# Mutations in a nanobody designed against an Anaerovibrio plasmid stabilization protein

The target is a plasmid stabilization system protein from Anaerovibrio.

Target sequence: MKYTVIVSPNAKEQLVTKAAELTIVQDEALGQKFIDAFISGKESLENMPERGARRLKYLPPMYRLIPFWLHLWLVYRVNKKEKVVYIDLVLDDRSDYGSLFDT

Starting nanobody, numbered sequentially like the target: QVQLVETGGGLVQAGGSLRLSCAASGSTSSINFMGWFRQAPGKEREFVATIYIGNGRTYYADSVKGRFTISRDNGKNMVYLQMHSLKPEDTAIYYCAAHEFDLDTVAKRYKYWGQGTQVTVSS

Computed backbone of the complex, before any changes:
Amino acid sequence: MKYTVIVSPNAKEQLVTKAAELTIVQDEALGQKFIDAFISGKESLENMPERGARRLKYLPPMYRLIPFWLHLWLVYRVNKKEKVVYIDLVLDDRSDYGSLFDT
Amino acid sequence: QVQLVETGGGLVQAGGSLRLSCAASGSTSSINFMGWFRQAPGKEREFVATIYIGNGRTYYADSVKGRFTISRDNGKNMVYLQMHSLKPEDTAIYYCAAHEFDLDTVAKRYKYWGQGTQVTVSS
């Protein structure tokens, strides 16, 4: 029924870096809000992970995305057979998508 | 069970330089950021600089950019703060800090502090 959600090493590094930037450099309370938002987004993918849009022309077609923070999206793929979701990337919707992926 | 020991503080004239060192010991394998905070008399502790252990990316408070450089020793769990062009307003106790962020099942954040080293900048 529920999907197992795995955060791939690349996405984990991006998330840790952003969480630390908010917590250490700016504001501990802001860092906590970011972590809570990520946890909520991750947990939401345990159910109905195929709801996420496939809207980015420069991503491989299996990738879907959901928002979780201002301008930030979890980019993930679904393995239906294994009941696993892989969060592979955090995407800033203001960034150059070509620079985030080898084309 | 992470211990941090700072060295290198002291008295210096305005415009001078100091290098602070921080040695980390204990269960250090899960530390992903090491850096420095400072606290002047009557003020809150403020961020100075930190370095991500994973890829070496550095972060600085605006007040020290261009004057301070954080670096680390790959083999020794050592972090350094090279301070140049010191000003009287840099006078503070400088604390080494280490952070552990874990985002797996429970988002836990651990922070560890050294005892601090005094930096005094005379005019």

All structures and effects on binding are computed, not measured, and may be mistaken.

## Step 1: F101I and L103Y

In the starting template's CDR3, F101 rests against target V16, A20, T23 and I24, and L103 against L15, V16 and I35. With F101I and L103Y, the design underperforms in silico. It has no reliable placement on the target. Either lost aromatic surface at 101 or crowding at 103 could be responsible.

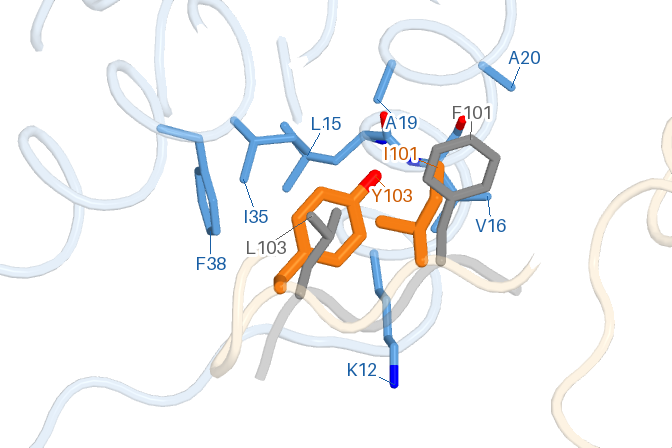
F101I and L103Y near target L15, V16, A20 and I35, with old side chains gray, new ones orange and target residues blue. In every panel, a dashed line is a polar contact in that particular model; some don't hold up in repeat predictions, and the text doesn't count them.

## Step 2: Y52F and H99Y

Y52F alters a CDR2 residue touching target E13, and H99Y a CDR3 residue touching I24. The pair is expected to hurt. The binding mode becomes uncertain, leaving no contacts that could distinguish the effects of the two mutations.

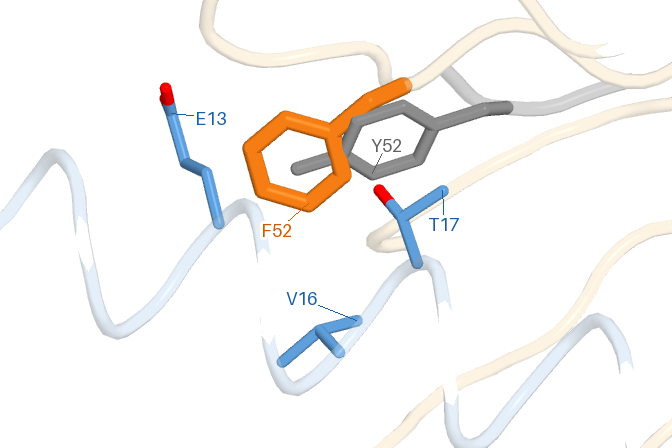
Y52F beside target E13, V16 and T17.

## Step 3: H99Y and R109I

H99Y, at the contact with target I24, is now paired with R109I in CDR3, where the arginine hydrogen-bonds to Q32 and lies against I35. The modelled interaction gets much stronger, and both mutations enter the template.

Y99 reaches target T23 as well as I24, while I109 fits among T23, G31, Q32 and I35. Binder F101 gains A19 and the A107 backbone bonds to Q32, although Y59 loses E21 and V25. Fuller nonpolar coverage of the target's helices probably underlies the gain, which neither mutation can claim alone.

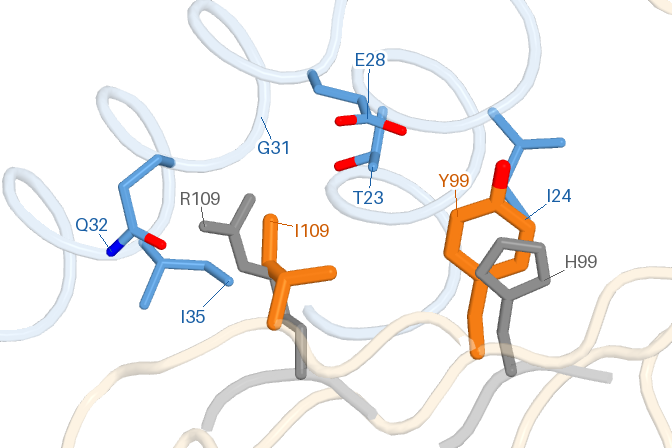
H99Y and R109I among target T23, I24, G31, Q32 and I35.

## Step 4: F33K and Y52P

F33K replaces a CDR1 ring covering target A20 and I24, and Y52P removes the tyrosine next to E13. This variant underperforms by a wide margin in silico. No dependable complex emerges. Lysine may bring charge into a nonpolar patch, and proline may distort CDR2.

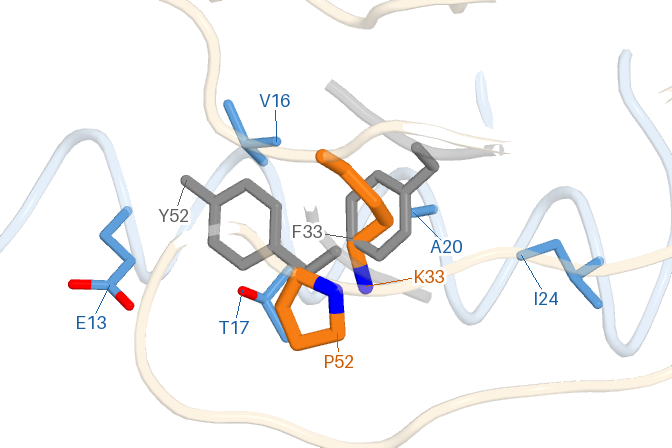
F33K and Y52P facing target E13, A20 and I24.

## Step 5: Y52F and I109L

Y52F, beside target E13, returns with I109L, at the position contacting T23, G31, Q32 and I35. Conservative as they are, the mutations are expected to hurt greatly. The nanobody's position is again unresolved. Both variants carrying Y52F lose ground, hinting that the hydroxyl matters, but leucine's different branching could also contribute.

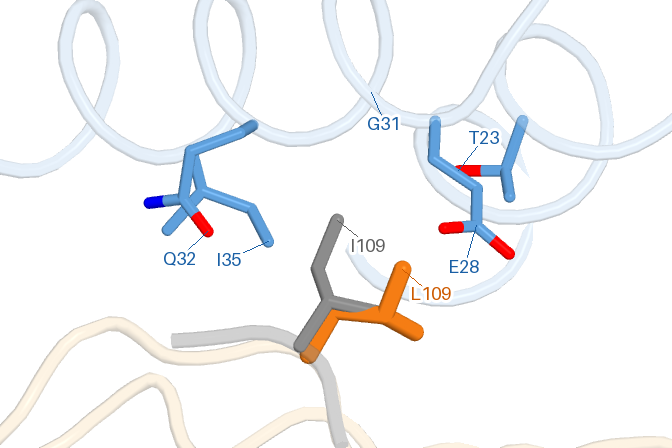
I109L near target T23, G31, Q32 and I35.

## Step 6: A107G

A107G removes a CDR3 methyl group that touches target I39, at a residue whose backbone hydrogen-bonds to Q32. The glycine variant outperforms the template in silico and replaces it. The backbone bond survives and the I39 contact disappears. The contacts do not explain the gain, though glycine may let the loop settle with less strain.

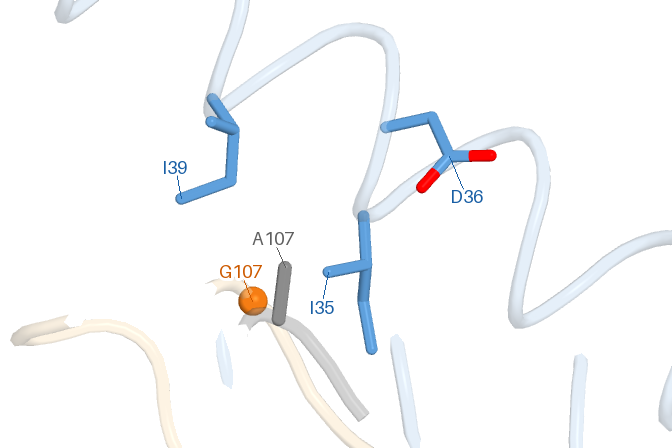
A107G next to target I35, D36 and I39.

## Step 7: N55R

N55R lengthens a CDR2 side chain that only grazes target E13. The modelled interaction is essentially unchanged, so the template keeps N55. Arginine does form a salt bridge with E13, but the cost of shedding water and ordering a flexible side chain may offset it.

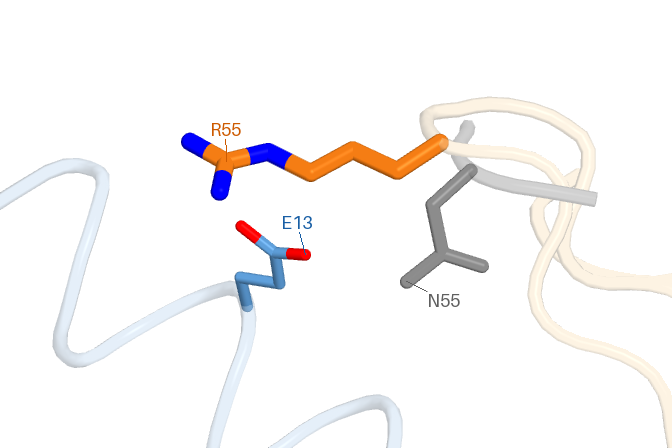
N55R beside target E13.

## Step 8: Y99I and G107T

Y99I replaces the ring against target T23 and I24, and G107T adds a branched side chain where the binder backbone bonds to Q32. A large decline follows in silico. With no trustworthy arrangement to inspect, lost aromatic coverage and a crowded loop both remain possible causes.

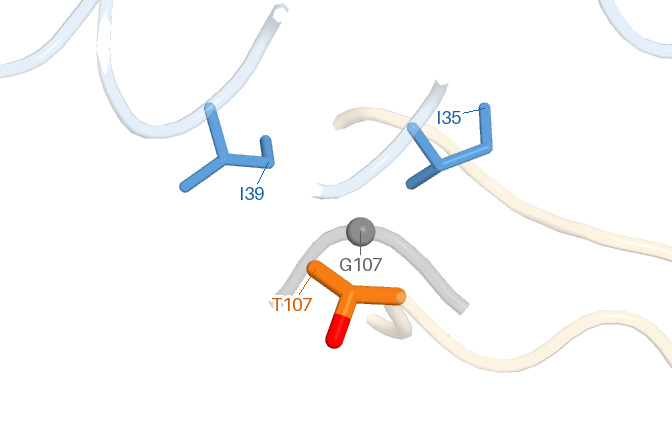
G107T near target I35 and I39.

## Step 9: F33L and G107S

The template's F33 spans target V16, T17, A20 and I24, and G107 bonds to Q32. With F33L and G107S, the modelled interaction gets much weaker.

S107 keeps its backbone bond, adds a hydrogen bond to target D36 and touches I35 and I39. L33, however, retains only I24. Elsewhere, binder N55 and F101 gain E13 and I35, respectively, but F47 loses V25, T50 loses I24 and F101 loses T23. Looser central packing plausibly outweighs the additions.

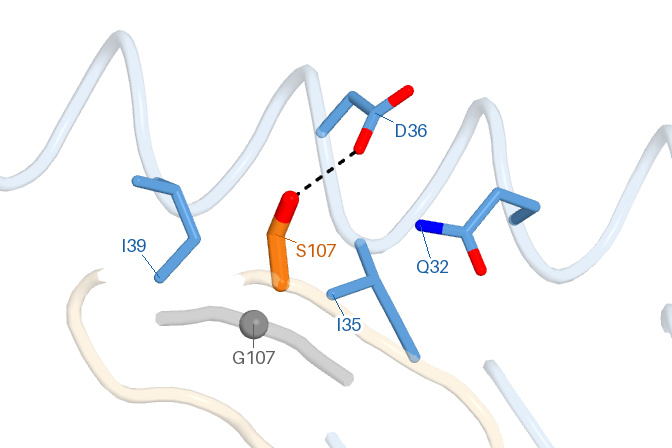
G107S among target Q32, I35, D36 and I39.

## Step 10: I53L and G54K

I53L and G54K change CDR2 residues that have no persistent contact with the target. Together they are expected to help, and both are carried forward. L53 still makes no lasting contact and K54 just brushes target E13, but binder Y59 now lies against E21 and hydrogen-bonds to it. A repositioned loop or added positive charge near these glutamates may account for the gain.

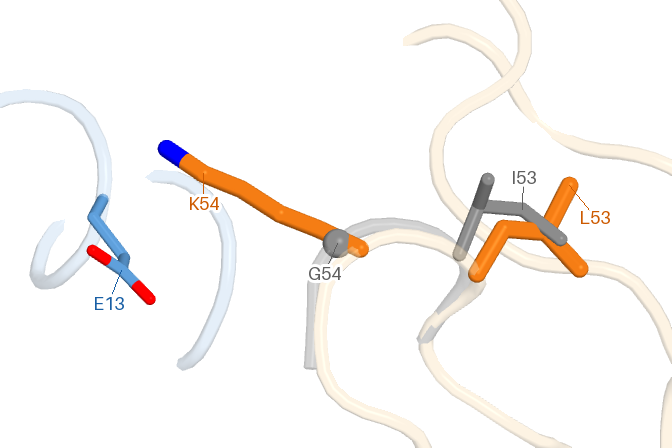
I53L and G54K in the vicinity of target E13.

## Step 11: K108R

K108R exchanges one basic side chain for another at a CDR3 position in marginal contact with target I35. The design performs about as well as the template in silico, and K108 stays. Arginine is equally peripheral, which probably explains the small effect.

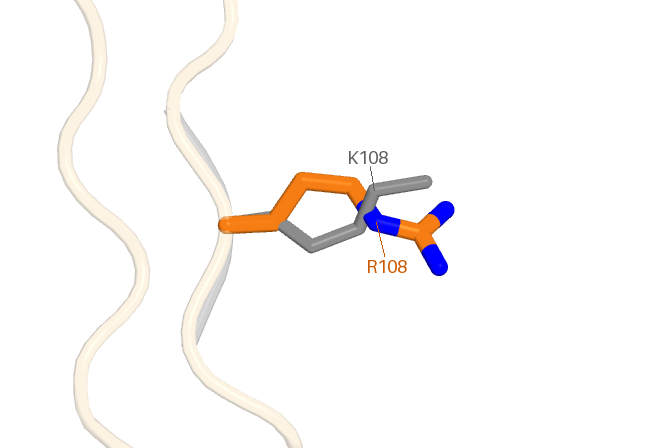
K108R, with no target residue close enough to be drawn.

## Step 12: F33M and K111N

F33M replaces the ring over target V16, A20 and I24, while K111N removes the CDR3 lysine that forms a salt bridge with E28. The combination is expected to hurt substantially.

M33 loses V16, and N111 offers E28 only a neutral hydrogen bond. Binder I109 picks up G31, but F37 parts from I24, F47 from V25 and Y52 from E13. Poorer packing and the missing charge pair may both matter.

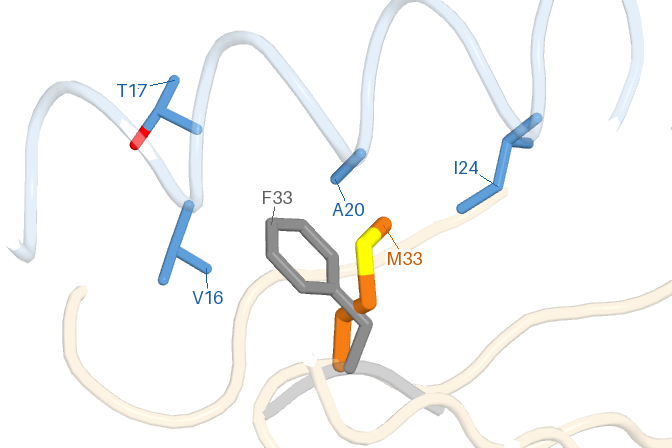
F33M facing target V16, T17, A20 and I24.

## Step 13: N55R, R57K, T105P and V106G

N55R and R57K alter CDR2, where N55 grazes target E13 and R57 forms a salt bridge with E21. T105P and V106G alter CDR3 residues that skim I39. The modelled interaction gets stronger, and the template takes all four.

R55 pairs with E13, K57 preserves the E21 bridge, and P105 and G106 remain at the margin. Binder F33 gains T17, K54 gains E13 and I109 gains G31, while the Y52 contact with E13 and the D104 bridge to K12 disappear. Since N55R alone made little difference, the gain may come from a reshaped CDR3 or from cooperation with K54.

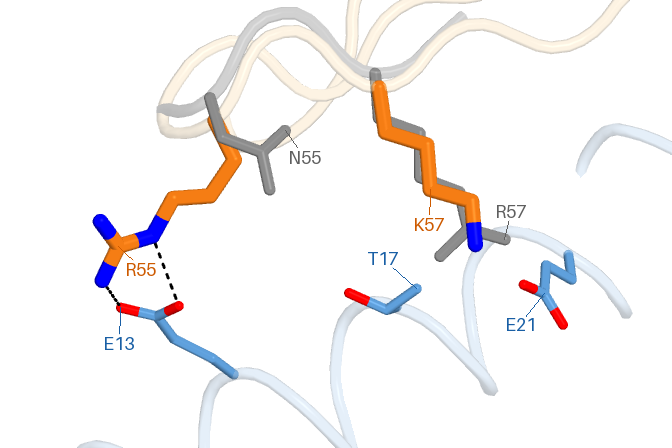
N55R and R57K near target E13, T17 and E21.

## Step 14: Y99F

Y99F removes the hydroxyl from the ring lying against target T23 and I24. No appreciable change appears in silico, and Y99 is retained. F99 keeps I24 but loses T23, suggesting that the ring matters more than its hydroxyl.

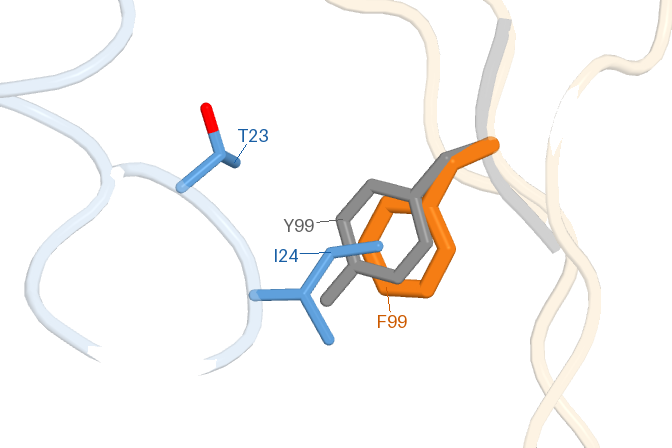
Y99F beside target T23 and I24.

## Step 15: I109H and K111R

I109H replaces the isoleucine among target T23, G31, Q32 and I35, and K111R modifies the partner of E28. The modelled interaction gets far weaker.

H109 touches T23 and E28 and hydrogen-bonds to Q32, but gives up G31 and I35. R111 maintains the E28 bridge, whereas binder K57 loses its bridge to E21. Lost nonpolar packing at 109 is the likelier cause, although the mutations are not separated.

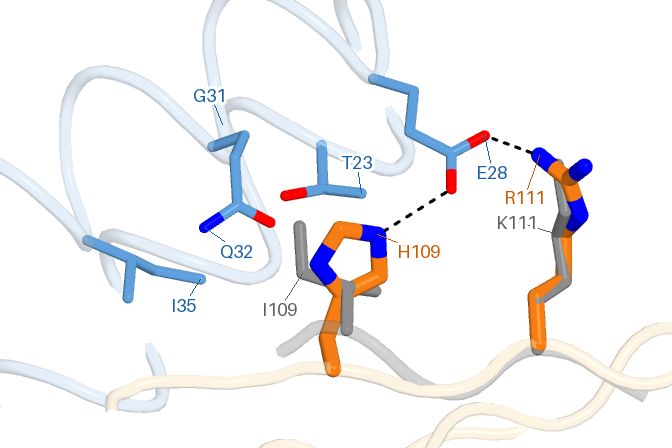
I109H and K111R among target T23, E28, G31, Q32 and I35.

## Step 16: F101Y

F101Y adds a hydroxyl to the ring covering target V16, A19, A20, T23 and I24. The variant underperforms in silico, so the template keeps F101. Y101 loses I24 while holding the other contacts, and the binder's I109 backbone gains a bond to Q32. The hydroxyl may be hard to accommodate on this nonpolar surface, shifting the ring.

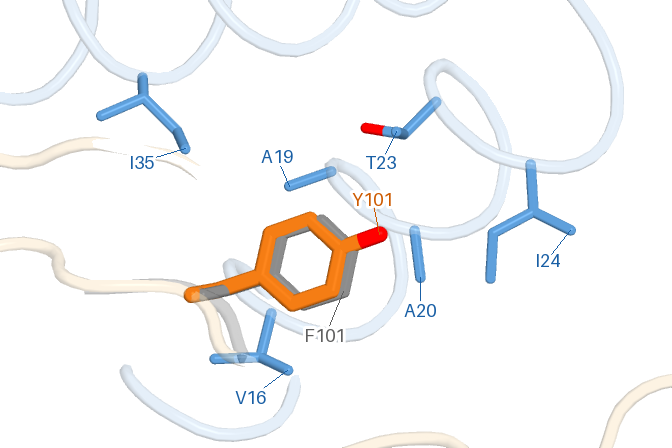
F101Y over target V16, A19, A20, T23 and I24.

## Final design and target preferences

The best design comes from step 13 and far outperforms the starting nanobody in silico, with a confidently modelled interface. It carries I53L, G54K, N55R, R57K, H99Y, T105P, V106G, A107G and R109I.

Final sequence: QVQLVETGGGLVQAGGSLRLSCAASGSTSSINFMGWFRQAPGKEREFVATIYLKRGKTYYADSVKGRFTISRDNGKNMVYLQMHSLKPEDTAIYYCAAYEFDLDPGGKIYKYWGQGTQVTVSS

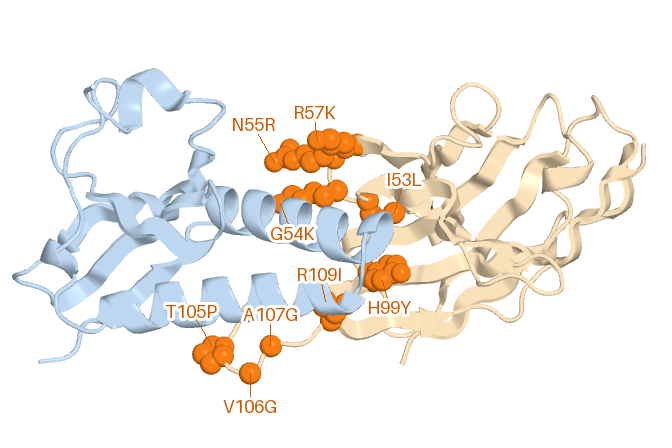
The final complex, with the target pale blue, the binder pale orange and side chains that differ from the start as orange spheres.

The predictions favor aromatic coverage of the target's helical surface from V16 to V25. Binder F33 and F101 cover much of it, with tyrosine or phenylalanine at 99 and F37, F47 and T50 also surrounding I24. Aliphatic residues extend the interface: L103 meets target K12, L15 and F38, and I109 meets T23, G31, Q32 and I35. Glycine is preferred at 107, whose backbone bonds to Q32.

Around this core, the models favor basic side chains facing glutamates: binder K54 and R55 at target E13, K57 at E21 alongside Y59, and K111 at E28. An extra salt bridge alone does not guarantee a predicted gain.

The predictions argue most directly against a hydroxyl on F101 or a side chain at 107. Evidence from paired mutations also cautions against losing the rings at 33, 99 or 101, replacing Y52 or I109, enlarging L103, or removing the charge at 111.